# Side-chain replacements in a minibinder against UPF0234 protein HRbin12_00109

The site on the bacterial UPF0234 protein HRbin12_00109 poses a problem of mixed chemistry. Its strands and loops set nonpolar side chains among amides, carboxylates and backbone polar groups, and a helical binder must cover the former without stranding the latter. All structures and outcomes described here are computed predictions, not measurements.

Target sequence: MAKTEFSFDIVSQVSMPEVANAVDQTRREIGTRFDFKDTGTSISQDETLIELRSSTEDRLKAAVEVFKEKAVRREISLKAIHFGPIQPAAKGTVKQVLNVNVGISQDKARELVRFIKKTGLKVQAQIQQDQVRVSGKSKDDLQDLIRRIKEQDFGIALQFVNFRP

Starting minibinder, 86 residues: GEEIREAVEEFRREVSQNQLDKLEGRLKDRFKGVPGADAKAEAIKERLLKVIEEKLGKDDDETINIKKFARVLREAREEFVEEMAQ

The two are predicted to dock like this:
Amino acid sequence: MAKTEFSFDIVSQVSMPEVANAVDQTRREIGTRFDFKDTGTSISQDETLIELRSSTEDRLKAAVEVFKEKAVRREISLKAIHFGPIQPAAKGTVKQVLNVNVGISQDKARELVRFIKKTGLKVQAQIQQDQVRVSGKSKDDLQDLIRRIKEQDFGIALQFVNFRP
Amino acid sequence: GEEIREAVEEFRREVSQNQLDKLEGRLKDRFKGVPGADAKAEAIKERLLKVIEEKLGKDDDETINIKKFARVLREAREEFVEEMAQ
């Protein structure tokens, strides 16, 4: 008879369709708000890269705030977004590039495994691609671990999924 | 200025390094237990870390440089998978 063992995955997932929707909503708001009129303000996306441009830093920052608002409303964690520096662009304009981080890096995964081991809980943690699988015989220990991980700020967006059984 | 340029280069480097790190993890997991796979994955990582530092084509636009590196990553992944199939 197979023994009951509980497991789940720690992931850093981002819905790229929701990112695209947030970009689209941002583009529409920029196109309609009077304070963006004639400012050359734009937003574009290529895969995980998001680029915002404007004639001034002030309007660029305003556009980035619109994007942050749309992203948060669509439940995209801003911890999943790497904000690049504001930089000069062609013809005296400015731009800012953002990158959406999908998955857990190997360095962060090792940090997570190290933290899990330090808890002393009887669980196993295994790095699998861009996620960490956790298993154990005690469901209460797994729930305790999740609570501890949520309290510890790892600086990235984390979700707990694929609970078995 | 030089400070902005350095910050832009660091952003590009961090984005590209993160992409490479994730590719390494996927390859090692997909080919877990295949003889020589870990050594080849490490060799690809070493080669591509040098590419990150050399800035492909010396373009000042970090978006272009990130996209160029992403293409290099896809090509390295395809080459690795082909070699493991032999």
């Amino acid at each position: 008879m197979a023994k009951t063992e509980f497991s789940f995955d720690i992931v850093s997932q981002v819905s790229m369709p929701e990112v695209a929707n947030a970009v689209d909503q941002t583009r529409r708001e920029i196109g309609t708000r009077f304070d963006f009129k004639d400012t050359g303000t734009s937003i574009s996306q290529d895969e995980t890269l998001i680029e915002l441009r404007s004639s001034t830093e002030d309007r660029l920052k305003a556009a980035v705030e619109v994007f942050k608002e749309k992203a948060v409303r669509r439940e995209i964690s801003l911890k999943a977004i790497h904000f690049g520096p504001i930089q000069p662009a062609a013809k005296g304009t400015v731009k800012q590039v953002l990158n959406v981080n999908v998955g857990i890096s190997q360095d962060k995964a090792r940090e997570l495994v190290r933290f899990i081991k330090k808890t002393g809980l009887k669980v196993q943690a295994q790095i699998q691609q861009d996620q960490v699988r956790v298993s154990g015989k005690s469901k209460d220990d797994l729930q305790d671990l999740i609570r501890r991980i949520k309290e510890q700020d790892f600086g990235i967006a984390l979700q707990f999924v694929n609970f078995r059984p | 200025g030089e400070e902005i340029r350095e910050a832009v280069e660091e952003f590009r480097r961090e984005v590209s390094q993160n992409q490479l790190d994730k590719l390494e993890g996927r390859l090692k997991d997909r080919f877990k237990g295949v003889p020589g796979a870990d050594a080849k994955a490490e060799a690809i990582k070493e080669r591509l870390l040098k590419v990150i530092e050399e800035k492909l084509g010396k373009d000042d636009d970090e978006t272009i440089n990130i996209k160029k590196f992403a293409r290099v990553l896809r090509e390295a992944r395809e080459e690795f998978v082909e070699e493991m199939a032999q």

Every replacement is made in the binder, and each mutant is built from and compared with the best design so far.

## 1. Thr63Ser

Binding-wise, the Thr63Ser mutant is predicted to be severely impaired. Thr63, in the third helix, only grazes the target's Leu49, Glu51 and Val97, whereas serine hydrogen-bonds to Glu51. Binder Asp61 gains a salt bridge to target Arg53, but binder Glu62 loses its hold on target Gln87 and Val97. The new polar contacts may not repay that loss.

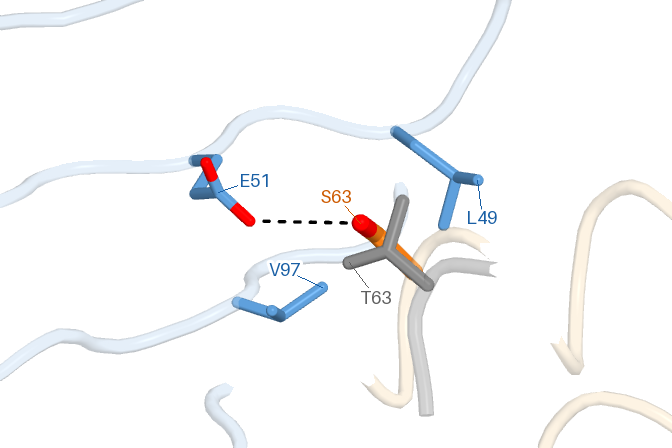
Thr63Ser beside target Leu49, Glu51 and Val97, with the old side chain gray, the new one orange and target residues blue. Each close-up shows one of several predicted models, with close polar atoms joined by dashes; the text follows the consensus of the predictions, so the two can differ.

## 2. Phe11His and Asp21Asn

Put simply, Phe11His with Asp21Asn is expected to make the binder stick much less tightly. Both positions lie in the first helix. Phe11 rests against the target's His82, Phe83, Gly84, Pro85, Val97 and Leu98, while Asp21 meets target Ser105 and Gln106, near the like charge of Asp107. The mutant cannot be placed reliably. A polar imidazole may suit the largely nonpolar patch poorly, but the two effects cannot be separated.

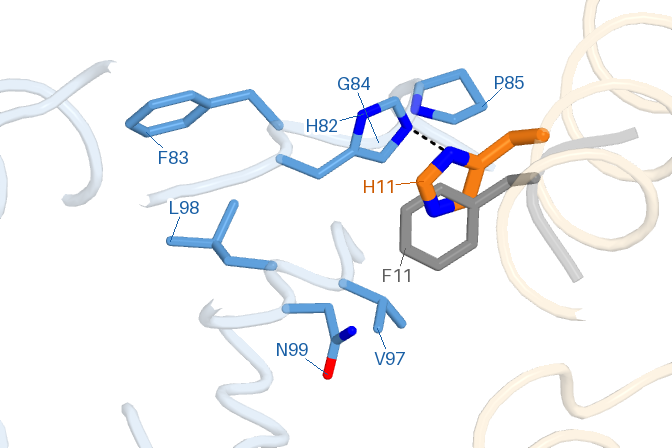
Phe11His among target residues 82–85 and 97–99.

## 3. Gly1Ser and Phe11Tyr

Under Gly1Ser and Phe11Tyr, modelled binding is far worse. Neither residue at position 1 makes steady contact. Tyrosine keeps most of the phenylalanine's neighbours and hydrogen-bonds to the target backbone at His82, Val97 and Asn99, but leaves Leu98. Binder Glu62 again releases target Gln87 and Val97. Tyrosine is the likelier cause, although this pair cannot establish that.

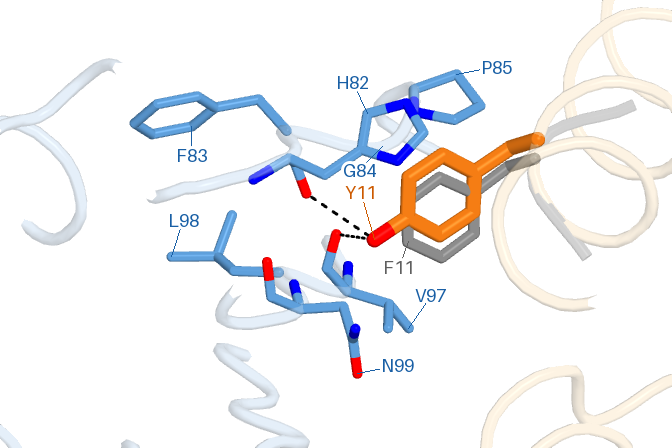
Phe11Tyr with target His82, Val97, Leu98, Asn99 and their neighbours.

## 4. Phe11Asn and Lys67Asn

The mutant combining Phe11Asn and Lys67Asn is predicted to be greatly impaired. No dependable bound arrangement emerges. Asparagine offers little of the ring's nonpolar surface, and it cannot reproduce the salt bridge from Lys67, in the fourth helix, to target Asp46. Either loss could matter.

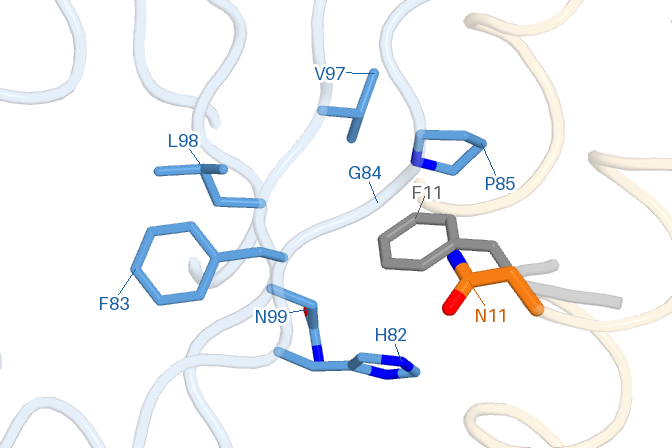
Phe11Asn laid onto the earlier design's pose, amid target residues 82–85 and 97–99.

## 5. Phe11Met

Phe11Met is expected to loosen the binder's grip considerably. Its placement is too uncertain to yield contacts, but this replacement stands alone. Methionine is nonpolar yet flexible, which suggests that the patch around target Phe83, Pro85 and Val97 needs the flat, rigid shape of a ring as well as hydrophobicity.

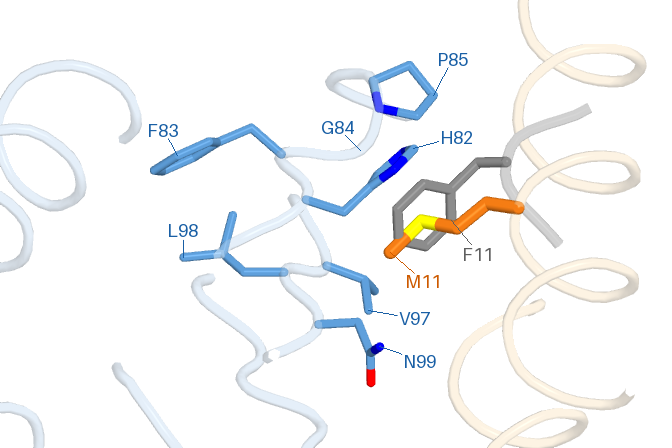
Phe11Met near target Phe83, Pro85, Val97 and the surrounding residues.

## 6. Ala7Ile and Phe11Leu

With Ala7Ile and Phe11Leu, computed binding is much worse. Ala7 lies a helical turn from Phe11, and both touch target Pro85. The mutant finds no trustworthy position on the target. Isoleucine may crowd the proline, or leucine may cover the patch less well than a ring. The starting sequence remains the best design so far.

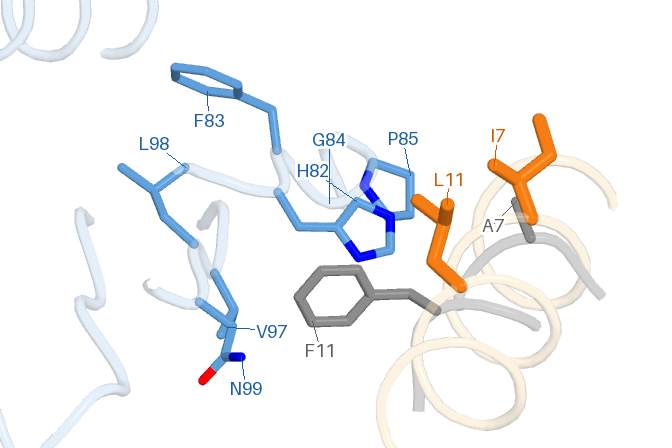
Phe11Leu and Ala7Ile laid onto the earlier design's pose, with target residues 82–85 and 97–99.

## 7. Asp29Glu

In predicted binding, the Asp29Glu mutant is greatly improved. Asp29, late in the first helix, contacts target Gln128 and hydrogen-bonds to Gln129, whereas the longer glutamate merely leans on Gln129. The binder also shifts. Its Gln19 gains a hydrogen bond to target Thr48, and its Lys22 engages the backbone of target Gly103 and touches Ile104. Binder Asp61 escapes the like charge of target Glu51, though its salt bridge to Lys95 goes, as does the Glu62 hydrogen bond to target Gln87.

The gain probably reflects this reseating, perhaps aided by glutamate's greater preference for helices. Asp29Glu is carried forward.

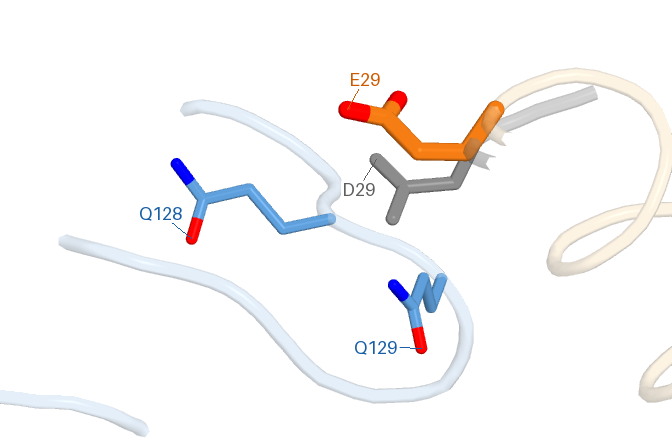
Asp29Glu beside target Gln128 and Gln129.

## 8. Gln17Asn

Gln17Asn is predicted to make the binder stick far less tightly. Neither amide at this first-helix position touches the target steadily, yet the binder moves. Its Gln19, Lys22 and Ile64 lose contacts with target Thr48, Ile104 and Lys95, respectively, and its Asp61 returns to the vicinity of target Glu51 and Lys95. Asparagine is a poorer helix former and may act indirectly, partly undoing the previous shift.

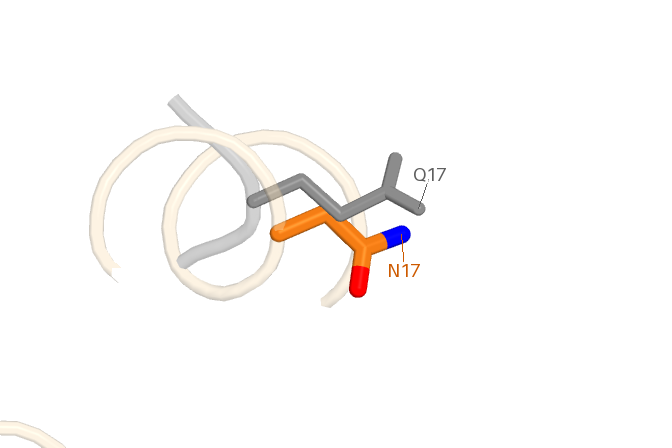
Gln17Asn, with no target residue close enough to be drawn.

## 9. Asn65Leu and Arg74Tyr

Under Asn65Leu and Arg74Tyr, expected binding is much worse. Asn65, in a loop, brushes target Glu51, and Arg74, in the fourth helix, forms a salt bridge with target Glu47. The mutant's position is unresolved. Leucine beside a carboxylate and the removal of a positive charge both seem ill-suited to this acidic edge, but neither is tested alone.

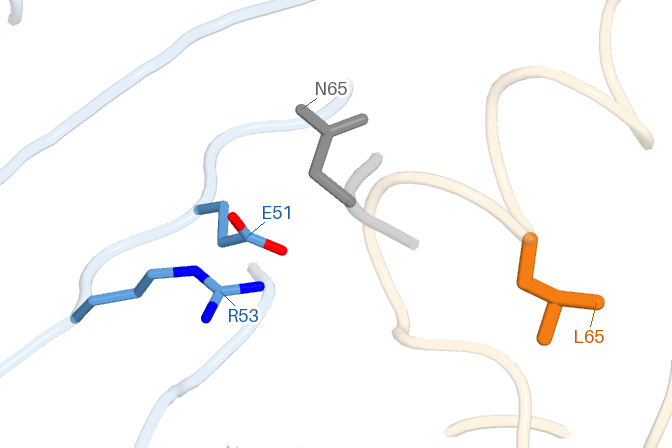
Asn65Leu laid onto the earlier design's pose, near target Glu51 and Arg53.

## 10. Lys22Val and Phe69Met

Binding-wise, the Lys22Val and Phe69Met mutant is modelled as improved. Lys22 hydrogen-bonds to the target backbone at Val102 and Gly103. Valine gives up those bonds and sits against Gly103, Ser105 and Asp130, while the binder's Arg26 gains a salt bridge to that aspartate. In the fourth helix, methionine keeps the contact that Phe69 makes with target Leu49.

The shorter, neutral valine may let Arg26 reach its partner, although the credit belongs to the pair. Both replacements join Asp29Glu in the best design so far.

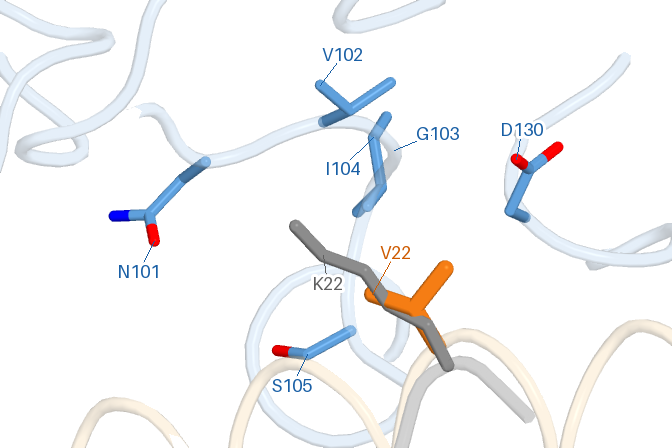
Lys22Val against target residues 101–105 and Asp130.

## 11. Phe11Tyr

Put simply, Phe11Tyr alone is expected to weaken the binder's hold sharply. Tyrosine again hydrogen-bonds to the target backbone at His82, Val97 and Asn99 and loses Leu98, and binder Ile66 parts from target Gln45 and Asp46. The added hydroxyl is the only change. Burying it may cost more than its bonds return, or may push the ring out of its best fit.

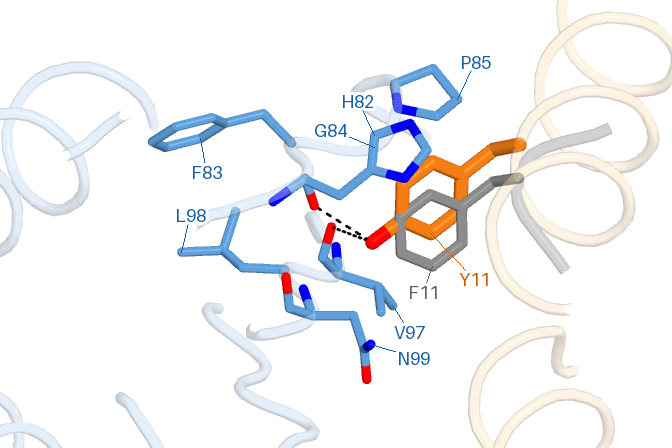
Phe11Tyr within the patch formed by target residues 82–85 and 97–99.

## 12. Asp60Ile and Thr63Gly

Under Asp60Ile and Thr63Gly, predicted binding is essentially unaffected. In the third helix, position 60 makes no steady contact either way, and glycine, like threonine, only skims target Gln87 and Lys95. The backbone of binder Glu62 gains a hydrogen bond to Lys95. The threonine side chain seems dispensable in this setting, so the earlier serine result may reflect altered contacts more than a need for threonine. Neither replacement is kept.

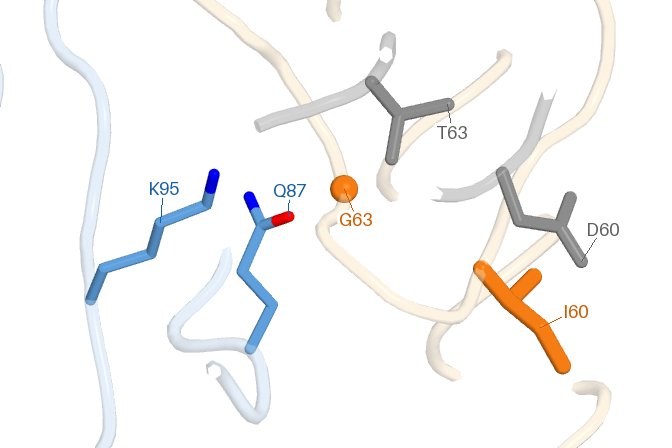
Thr63Gly and Asp60Ile, with target Gln87 and Lys95.

## 13. Ile4Gln

The Ile4Gln mutant is about unchanged in computed binding. Ile4, early in the first helix, lies against target Gln87 and Pro88. Glutamine keeps the proline contact and hydrogen-bonds to the Ile86 backbone, while binder Asp21 loses its bonds to target Gln106 and Asp107. Gains and losses may cancel, and isoleucine stays.

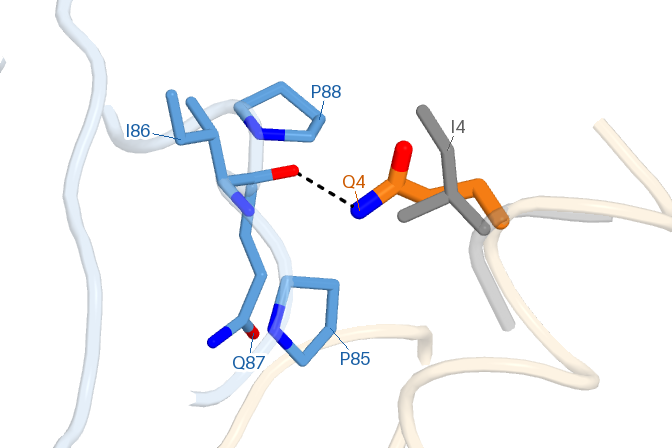
Ile4Gln beside target Pro85, Ile86, Gln87 and Pro88.

## 14. Val8Ile

Val8Ile is predicted to leave the binder sticking much as before. Both branched side chains rest on target Gln87 from the first helix, and the extra carbon finds no new partner. Valine is retained.

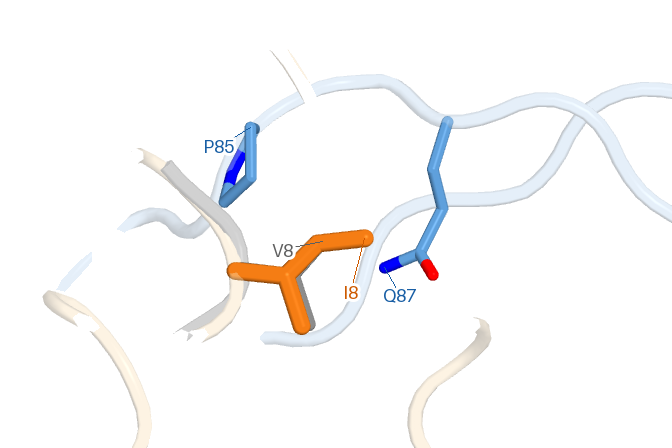
Val8Ile near target Pro85 and Gln87.

## 15. Gly1Ser

Under Gly1Ser alone, modelled binding is virtually unaffected. Neither terminal residue holds any steady contact, which supports tyrosine as the source of the loss in the third mutant. The serine is not adopted.

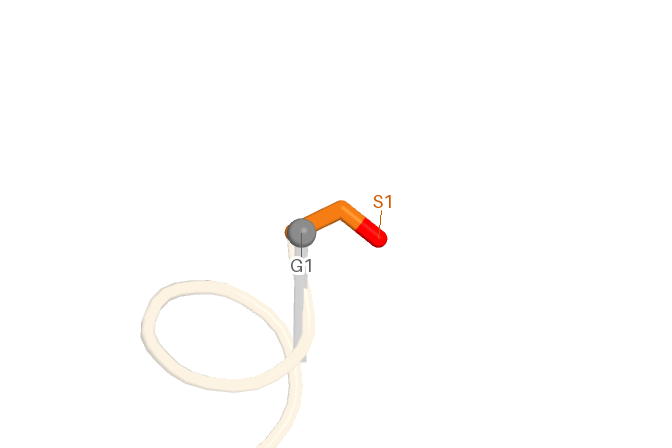
Gly1Ser, with no target residue near enough to be shown.

## The final design and the demands of the site

The best design overall carries Lys22Val, Asp29Glu and Phe69Met. It is predicted to bind far better than the starting sequence, through a confidently modelled interface.

Final sequence: GEEIREAVEEFRREVSQNQLDVLEGRLKERFKGVPGADAKAEAIKERLLKVIEEKLGKDDDETINIKKMARVLREAREEFVEEMAQ

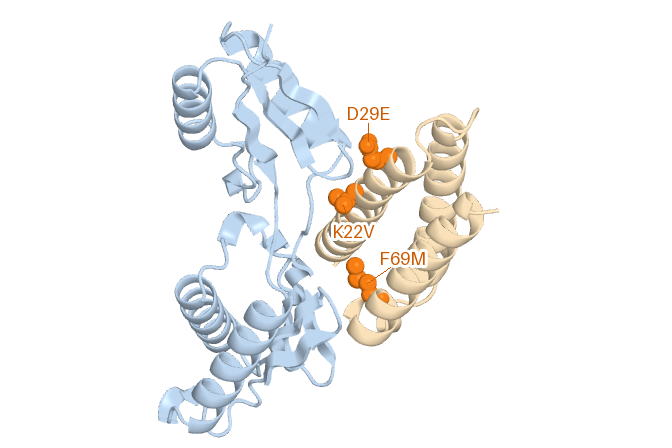
The whole final complex, with the target pale blue, the binder pale orange and side chains that differ from the start as orange spheres.

The predictions favor phenylalanine at binder position 11, over the target patch around Phe83, Pro85, Val97 and Leu98. Tyrosine and methionine each fare badly alone, as do the pairs containing histidine, asparagine or leucine. Further along that helix, they favor glutamate at 29 and glutamine at 17, which appear to act through the seating of the binder. Valine at 22 is favored together with methionine at 69, in a design where Arg26 pairs with target Asp130.

On the other flank, the modelled interface has nonpolar Ile66 and Met69 against target Leu49, and Arg74 and Arg77 opposite target Glu47, although none is tested singly. Positions 1, 4 and 8, and 60 and 63 together, tolerate the replacements tried in the later design. The changes to avoid are any departure from Phe11, asparagine at 17 and, at least in the starting design, serine at 63. An added hydrogen bond is not in itself a sign of better predicted binding at this site.